Engineer: The target is a bacterial DUF3892 domain-containing protein: MKATKIKMKPGCGTSNNLLEIDSIYLTGCTEDGFYKKSSVHDYVKANPKSIQVNISPYPYLIDAISTNGEKYVKSSSNNTTNDNLLNLPRE

The starting binder is an antibody Fv, with heavy-chain and light-chain variable domains: VH: QVQLVQSGAEVKKPGASVKVSCKASGYTFTDYRINWMRQAPGQGLEWMGWIRPRYGSAKYADKFQGRVTFTLDTSISTAYMELSRLRSDDTAVYYCARSETPDHSFPYWGQGTLVTVSS VL: DVVMTQSPLSLPVTLGQPASISCRSSQSVESPFGLQLLHWYLQKPGQSPQLLIYKASSRASGVPDRFSGSGSGTDFTLKISRVEAEDVGVYYCMQAQFLPFTFGQGTKLEIK

Co-folded model of the target and the binder:
Amino acid sequence: MKATKIKMKPGCGTSNNLLEIDSIYLTGCTEDGFYKKSSVHDYVKANPKSIQVNISPYPYLIDAISTNGEKYVKSSSNNTTNDNLLNLPRE
Amino acid sequence: QVQLVQSGAEVKKPGASVKVSCKASGYTFTDYRINWMRQAPGQGLEWMGWIRPRYGSAKYADKFQGRVTFTLDTSISTAYMELSRLRSDDTAVYYCARSETPDHSFPYWGQGTLVTVSS
Amino acid sequence: DVVMTQSPLSLPVTLGQPASISCRSSQSVESPFGLQLLHWYLQKPGQSPQLLIYKASSRASGVPDRFSGSGSGTDFTLKISRVEAEDVGVYYCMQAQFLPFTFGQGTKLEIK
Repeated sequence: MKATKIKMKPGCGTSNNLLEIDSIYLTGCTEDGFYKKSSVHDYVKANPKSIQVNISPYPYLIDAISTNGEKYVKSSSNNTTNDNLLNLPRE
Repeated sequence: QVQLVQSGAEVKKPGASVKVSCKASGYTFTDYRINWMRQAPGQGLEWMGWIRPRYGSAKYADKFQGRVTFTLDTSISTAYMELSRLRSDDTAVYYCARSETPDHSFPYWGQGTLVTVSS
Repeated sequence: DVVMTQSPLSLPVTLGQPASISCRSSQSVESPFGLQLLHWYLQKPGQSPQLLIYKASSRASGVPDRFSGSGSGTDFTLKISRVEAEDVGVYYCMQAQFLPFTFGQGTKLEIK
């Protein structure tokens, strides 16, 4: 599957913070659409290397948890504001 | 009671087209996708695609893209599958089935339509 | 396409004995909602396929409780606790996580 768009939390449309992603648009499955980041987190935790960000070099999504226990995903092992996931088209 | 009733058996020559009907009853036709499968004699099942009656939008398996067309007549709750440029290896029983969402299981199938392609 | 591999392909069983059929997918068929999009069908001789088990483990309406399904991800099993004469036919698994939907090769169950 590929992640092709993101939807930011209300009021966060210009944010470069991974924790402010609300939903991720997944393609390459029977039901393409927006999925809550917590569902995507649980999915990639159970299915490593299952979803790539649709921006070269097409990194895999990996599960992550914030210091406050919030489930999210990232495409880099480093916590960075330049994650390719944040560079996807926004809705 | 949900029921899918298909048109009768067809005998065709290579290069012809066939159109199989699937009449639905016992439910709201526009609420569910209609899937098409085929099964060659003594062989397994093969998914050909679906149509969404609400939107008239179809999805085709790549193998059949360009040869198969799904259509509807919603006034009579009927789906159609047309397969063109028939070959002898298109000889099969063709099935329609209603899928559930979100799991895409097929609890309701038509009785099947035998299409024989021979010279 | 996701390849679905069934084992065995031929299953002769003594009446009243258990039967087990394996289905393995070339990739995980779990949906992003956590559903196991793996379904089992029985095609009795001369009939259309009928749904037995959906979402790996849920029995379809009217299916006897001697049928059960289990598994997740890539490995799935259909079990019949005590085979009856009416269970004769070809069993198919199908994945619905990826398009095209794909079926296993079928397992032909026969009474010895």

Where do they meet?

Analyst: Every structure and binding effect here is computed, not measured. Numbering runs sequentially along each chain, without an antibody scheme.

One part of the site is the target loop from Gly28 to Glu31. Its Thr30 is surrounded by CDR-L3 and heavy-chain Trp50 and His104, while its Glu31 forms a salt bridge with heavy-chain Arg33. CDR-L1 covers the other part, which includes target strand residues Met1, Leu26 and Tyr35, the helix bearing Tyr43, and loop residue Asn47.

Engineer: Heavy-chain His104, in CDR-H3, lies against target Thr30 and Glu31 and hydrogen-bonds to the glutamate. True or false: H104F weakens predicted binding.

Analyst: True, it is predicted to be weaker, so the start remains the running best. The mutant has no reliable pose, but phenylalanine lacks histidine's ring nitrogens, and losing that hydrogen bond is a plausible cost.

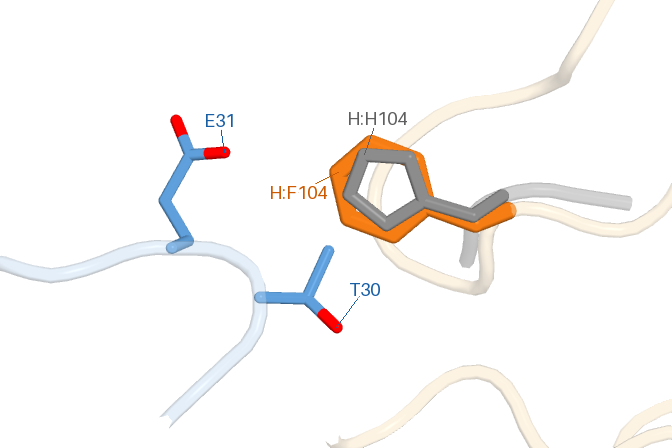
Heavy-chain H104F, with the old side chain gray, the new one orange, and target Thr30 and Glu31 blue. Each close-up shows one of several predicted models, with close polar atoms joined by dashes; the description keeps to bonds found in a majority of the models.

Engineer: Light-chain Gln97, in CDR-L3, hydrogen-bonds to target Thr30 through its backbone. How does Q97R change affinity?

Analyst: It is predicted to lower it sharply, and the new contacts are uncertain. Arginine has the same backbone atoms, so the old bonds alone don't explain this. Its length or charge may disturb the loop that presents them.

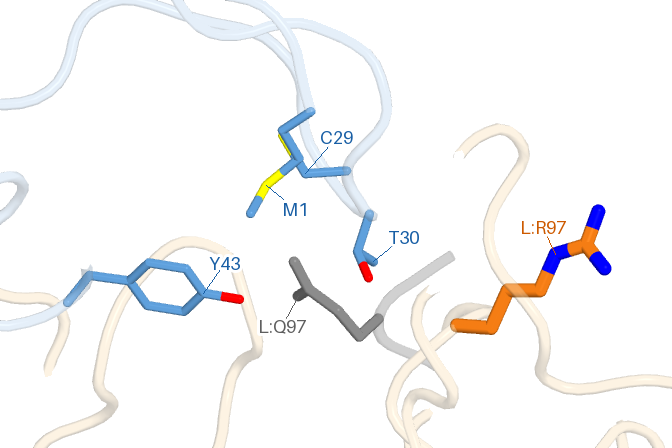
Light-chain Q97R with target Met1, Cys29, Thr30 and Tyr43.

Engineer: Next door, light-chain Phe98 rests on target Gly28, and its backbone bonds to target Thr30. Is F98S a help, a hindrance, or neither?

Analyst: A major hindrance to modelled binding, with no dependable placement of the binder. Glycine leaves its backbone exposed for a ring to lie on, and serine is probably too small to cover that surface or support CDR-L3.

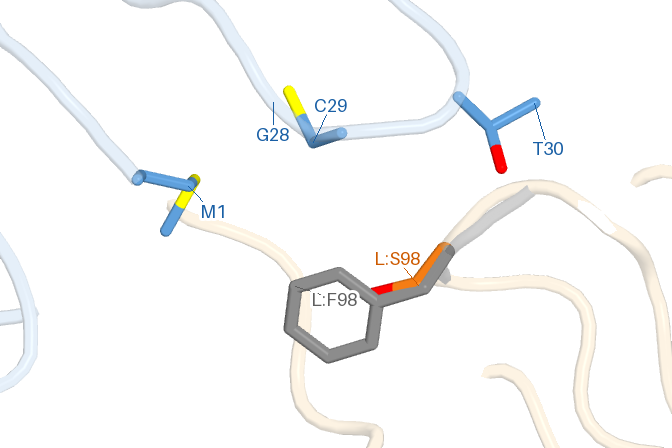
Light-chain F98S laid onto the earlier design's pose, with target Met1, Gly28, Cys29 and Thr30.

Engineer: Light-chain Glu30, in CDR-L1, leans on target Tyr43, makes a backbone hydrogen bond to it, and also bonds to target Asn47. With E30M, does the binder hold on any differently?

Analyst: Yes, it is predicted to hold on far better, and this becomes the running best. Methionine keeps the Tyr43 contacts, gives up the Asn47 bond and reaches target Ala46. A flexible nonpolar chain probably suits this helix face better than a carboxylate, which is costly to take out of water.

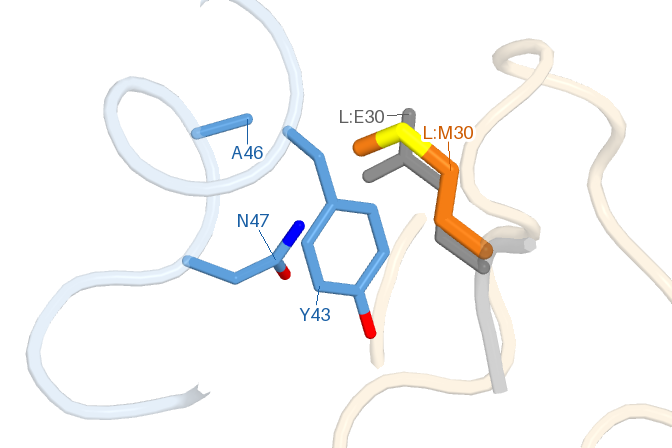
Light-chain E30M with target Tyr43, Ala46 and Asn47.

Engineer: Light-chain Phe101, in CDR-L3, presses against target Thr30. Does F101S impair binding?

Analyst: Yes, computed binding is badly impaired. No trustworthy pose emerges, but replacing the ring with a small hydroxyl side chain likely removes a wall of the pocket around the threonine.

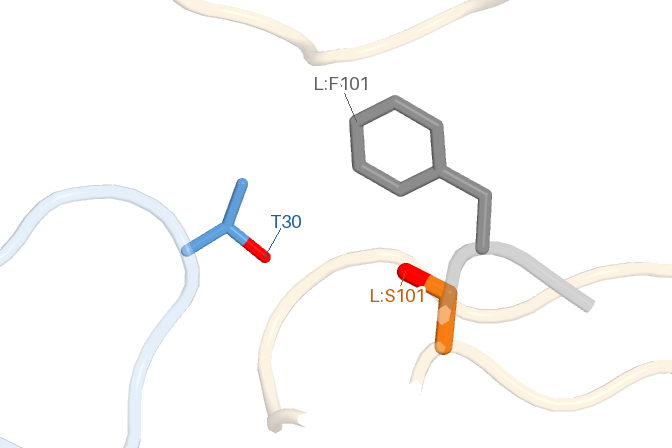
Light-chain F101S with target Thr30.

Engineer: Light-chain Met30 now touches target Tyr43 and Ala46. True or false: M30H makes a weaker binder.

Analyst: True, much weaker in the prediction, so methionine stays. Histidine's contacts are unresolved, though a rigid, polar ring presumably fits that nonpolar patch less well.

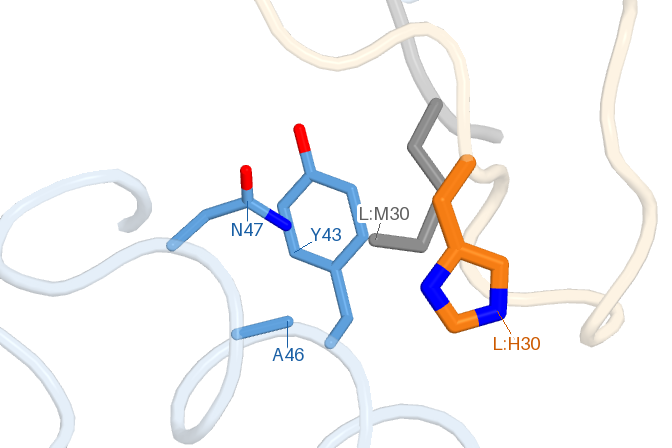
Light-chain M30H with target Tyr43, Ala46 and Asn47.

Engineer: Light-chain Ser31, in CDR-L1, only grazes target Tyr43. What does S31W do to affinity?

Analyst: Predicted affinity drops steeply, and the binding geometry is left in doubt. Tryptophan may crowd the interface or bend the loop. A residue that makes little contact does not necessarily have room to grow.

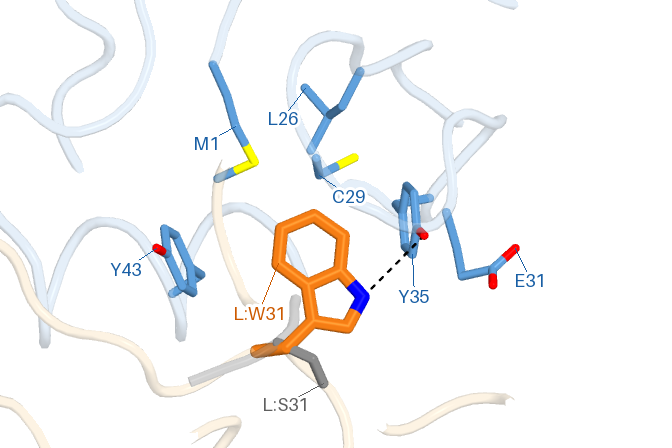
Light-chain S31W with target Met1, Leu26, Cys29, Glu31, Tyr35 and Tyr43.

Engineer: Heavy-chain Trp50, in CDR-H2, sits against target Thr30. What is your verdict on W50D?

Analyst: A large hindrance to predicted binding, without a reliable structure to inspect. Aspartate cannot supply the indole's broad surface, and its negative charge may be unwelcome near target Glu31.

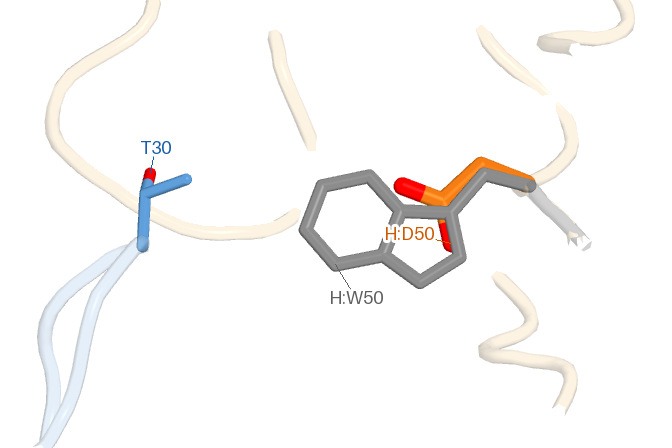
Heavy-chain W50D laid onto the earlier design's pose, with target Thr30.

Engineer: H104F/M30Q changes heavy-chain His104, which contacts target Thr30 and Glu31, and light-chain Met30, which contacts target Tyr43 and Ala46. Does the hold change?

Analyst: Yes, the modelled hold is far weaker, and the pose is unsettled. H104F was already unfavorable alone in the starting design. Glutamine may add a penalty by bringing an amide to the nonpolar patch, but its share can't be separated out.

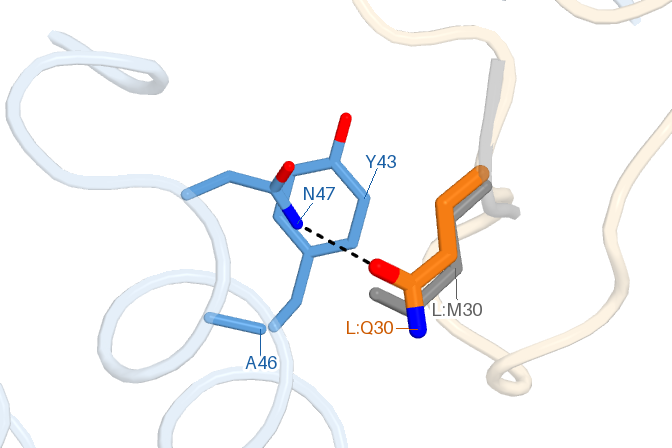
Light-chain M30Q with target Tyr43, Ala46 and Asn47.

Engineer: Light-chain Phe33, in CDR-L1, lies against target Tyr35. Does F33I impair binding?

Analyst: No, it greatly improves predicted binding and joins E30M in the running best. Isoleucine touches the same tyrosine, so the contacts don't explain the gain. A compact, branched side chain may simply settle more easily against the strand.

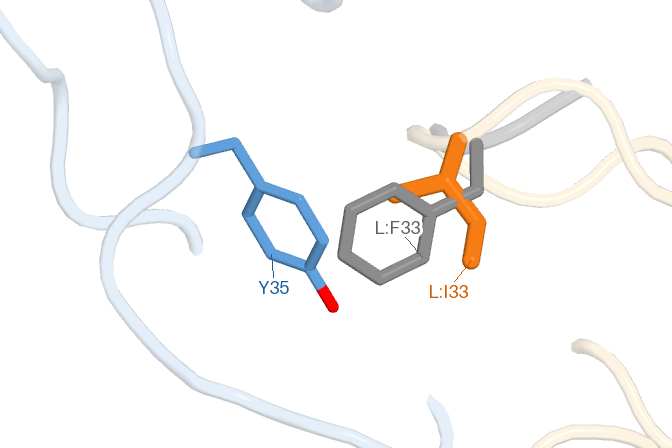
Light-chain F33I with target Tyr35.

Engineer: Heavy-chain Tyr32, in CDR-H1, has no lasting target contact, while light-chain Pro32, in CDR-L1, currently touches target Met1, Leu26 and Tyr35. True or false: Y32H/P32I weakens binding.

Analyst: False, it is predicted to bind more strongly, and both mutations enter the running best. Heavy-chain His32 still makes no consistent contact. Light-chain Ile32 keeps proline's partners and adds target Ser39 and Tyr43, spanning strands and helix. That fuller packing is a plausible reason, though neither mutation appears alone to settle the credit.

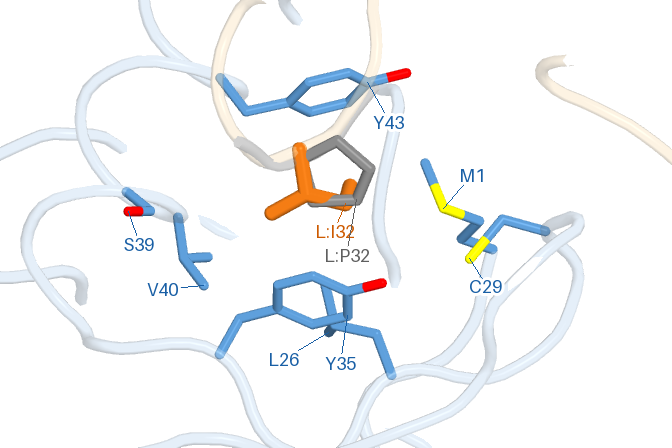
Light-chain P32I with target Met1, Leu26, Cys29, Tyr35, Ser39, Val40 and Tyr43.

Engineer: Heavy-chain Arg33, in CDR-H1, makes the salt bridge to target Glu31, and light-chain Ser28, in CDR-L1, hydrogen-bonds to target Asn47. How does R33N/S28H change affinity?

Analyst: It is expected to lower it greatly. Light-chain His28 keeps the bond and adds packing against Asn47, but heavy-chain Asn33 no longer engages the target steadily. The lost charge pair is the likelier cause, although the two effects aren't isolated.

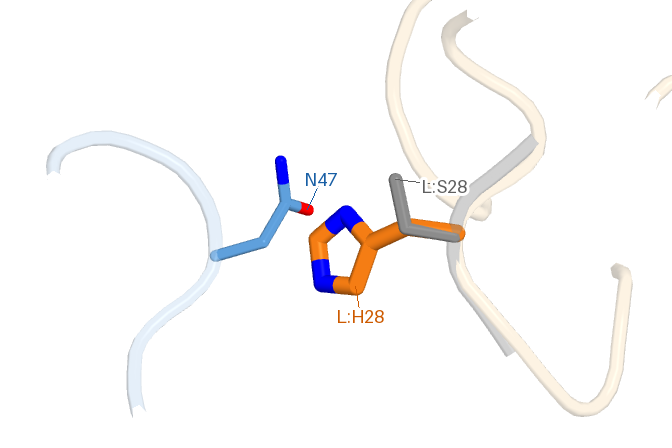
Light-chain S28H with target Asn47.

Engineer: Light-chain Leu99, in CDR-L3, flanks target Thr30. Does L99T help, hinder, or neither?

Analyst: Neither, really. Computed binding is about the same, and the running best keeps leucine. Threonine still touches Thr30, suggesting that a smaller, partly polar side chain can supply the contact needed here.

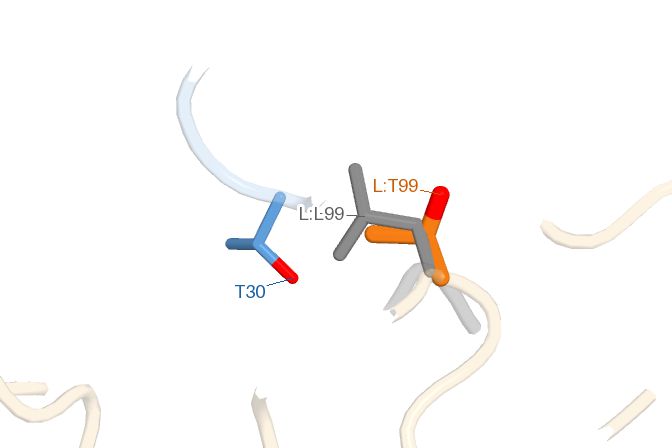
Light-chain L99T with target Thr30.

Engineer: Light-chain Ile32 nestles among target Met1, Leu26, Tyr35, Ser39 and Tyr43. If we swap in I32V, is the hold any different?

Analyst: Not really, it is predicted to be much as before, so isoleucine stays. Valine retains those partners and also meets target Val40. Either branched, nonpolar side chain seems to fill this patch adequately.

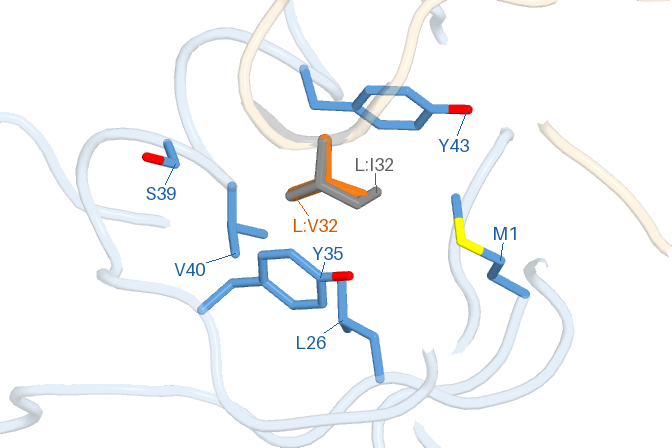
Light-chain I32V with target Met1, Leu26, Tyr35, Ser39, Val40 and Tyr43.

Engineer: Light-chain Gln97 still bonds through its backbone to target Thr30. Does Q97R impair binding in the current running best?

Analyst: Yes, predicted binding again suffers severely, with no credible pose. The intervening mutations don't rescue arginine, which suggests a local problem in how CDR-L3 accommodates it.

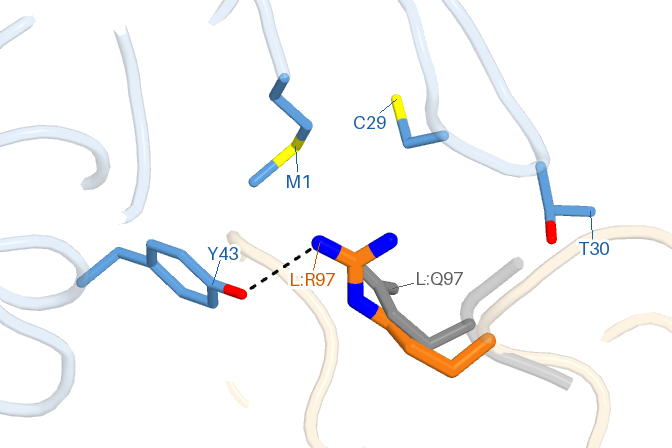
Light-chain Q97R with target Met1, Cys29, Thr30 and Tyr43.

Engineer: Heavy-chain His104 touches target Thr30 and bonds to target Glu31, while light-chain Ile32 spans the strands and helix. True or false: H104R/I32V makes a weaker binder.

Analyst: True, far weaker by prediction. Arginine touches Thr30 and gains a salt bridge to Glu31, and valine again adds target Val40. However, the packing against Glu31 disappears, as does the backbone bond from light-chain Phe98 to Thr30. Since I32V alone changes little, H104R is probably responsible. The longer side chain may disturb the fit around Thr30 at a cost the salt bridge cannot repay.

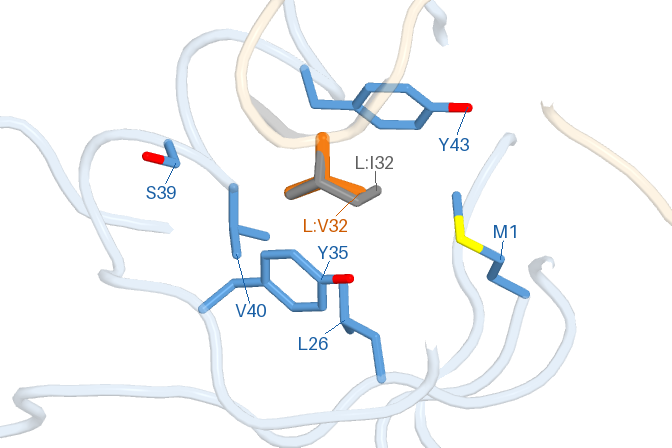
Light-chain I32V with target Met1, Leu26, Tyr35, Ser39, Val40 and Tyr43.

Engineer: Back to light-chain Ser31, which just brushes target Tyr43. How does S31V affect affinity?

Analyst: Modelled affinity falls a long way, and the mutant can't be placed with confidence. Serine's faint contact doesn't account for that. With both valine and tryptophan disfavored, the loop may need something small or polar here to keep its shape.

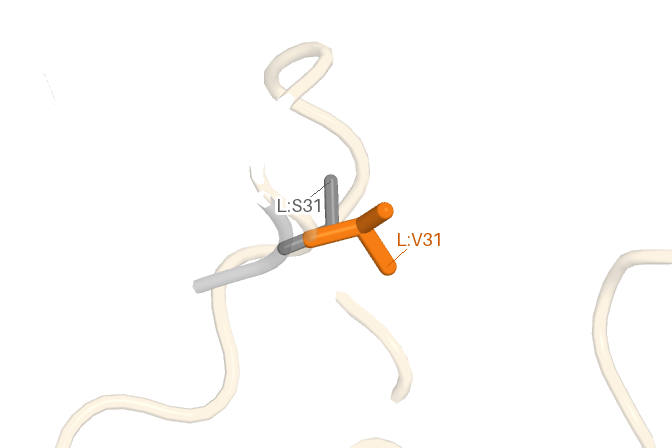
Light-chain S31V, with no target residue close enough to be drawn.

Engineer: Heavy-chain Trp50 still borders target Thr30. Is W50K a help, a hindrance, or neither?

Analyst: A hindrance to predicted binding, so tryptophan stays. Lysine hardly reaches Thr30. Since replacements of either charge do worse, the common problem is probably the missing aromatic surface.

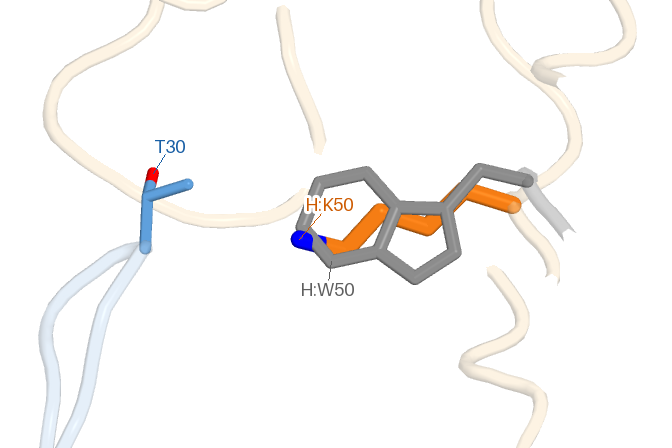
Heavy-chain W50K with target Thr30.

Engineer: Which design ranks highest overall?

Analyst: The one with light-chain E30M/P32I/F33I and heavy-chain Y32H: VH: QVQLVQSGAEVKKPGASVKVSCKASGYTFTDHRINWMRQAPGQGLEWMGWIRPRYGSAKYADKFQGRVTFTLDTSISTAYMELSRLRSDDTAVYYCARSETPDHSFPYWGQGTLVTVSS VL: DVVMTQSPLSLPVTLGQPASISCRSSQSVMSIIGLQLLHWYLQKPGQSPQLLIYKASSRASGVPDRFSGSGSGTDFTLKISRVEAEDVGVYYCMQAQFLPFTFGQGTKLEIK

It is predicted to bind far better than the start, and its interface is modelled with confidence. In this complex, light-chain Met30 keeps only target Ala46 as a steady partner, while light-chain Ile32 covers target Tyr43. Light-chain Phe98 retains its backbone bond to target Thr30, without steady packing against Gly28.

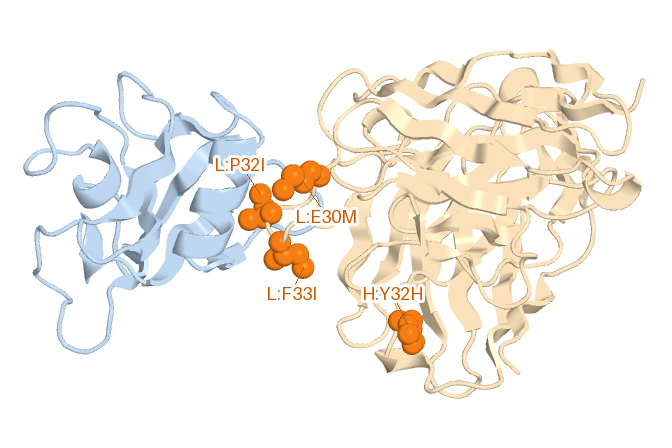
The whole final complex, with the target pale blue, the binder pale orange, and side chains that differ from the start as orange spheres.

Engineer: So what does this target want from a binder?

Analyst: The predictions favor a snug enclosure for target Thr30, with backbone hydrogen bonds from light-chain Ala96, Gln97 and Phe98 and aromatic walls from light-chain Phe101 and heavy-chain Trp50. Light-chain position 99 accepts leucine or threonine. Target Glu31 is best served by heavy-chain Arg33 and His104, and target Asn47 takes a hydrogen bond from light-chain Ser28.

Over the helix and strands, they favor nonpolar, nonaromatic side chains on the light chain: methionine at 30, isoleucine or valine at 32, and isoleucine at 33, with serine kept at 31.

They argue against shrinking light-chain Phe98 or Phe101 to serine, putting polar residues at light-chain 30, enlarging light-chain Ser31, or placing arginine at light-chain 97. On the heavy chain, they disfavor a charge at 50, phenylalanine or arginine at 104, and probably the loss of the Arg33 salt bridge.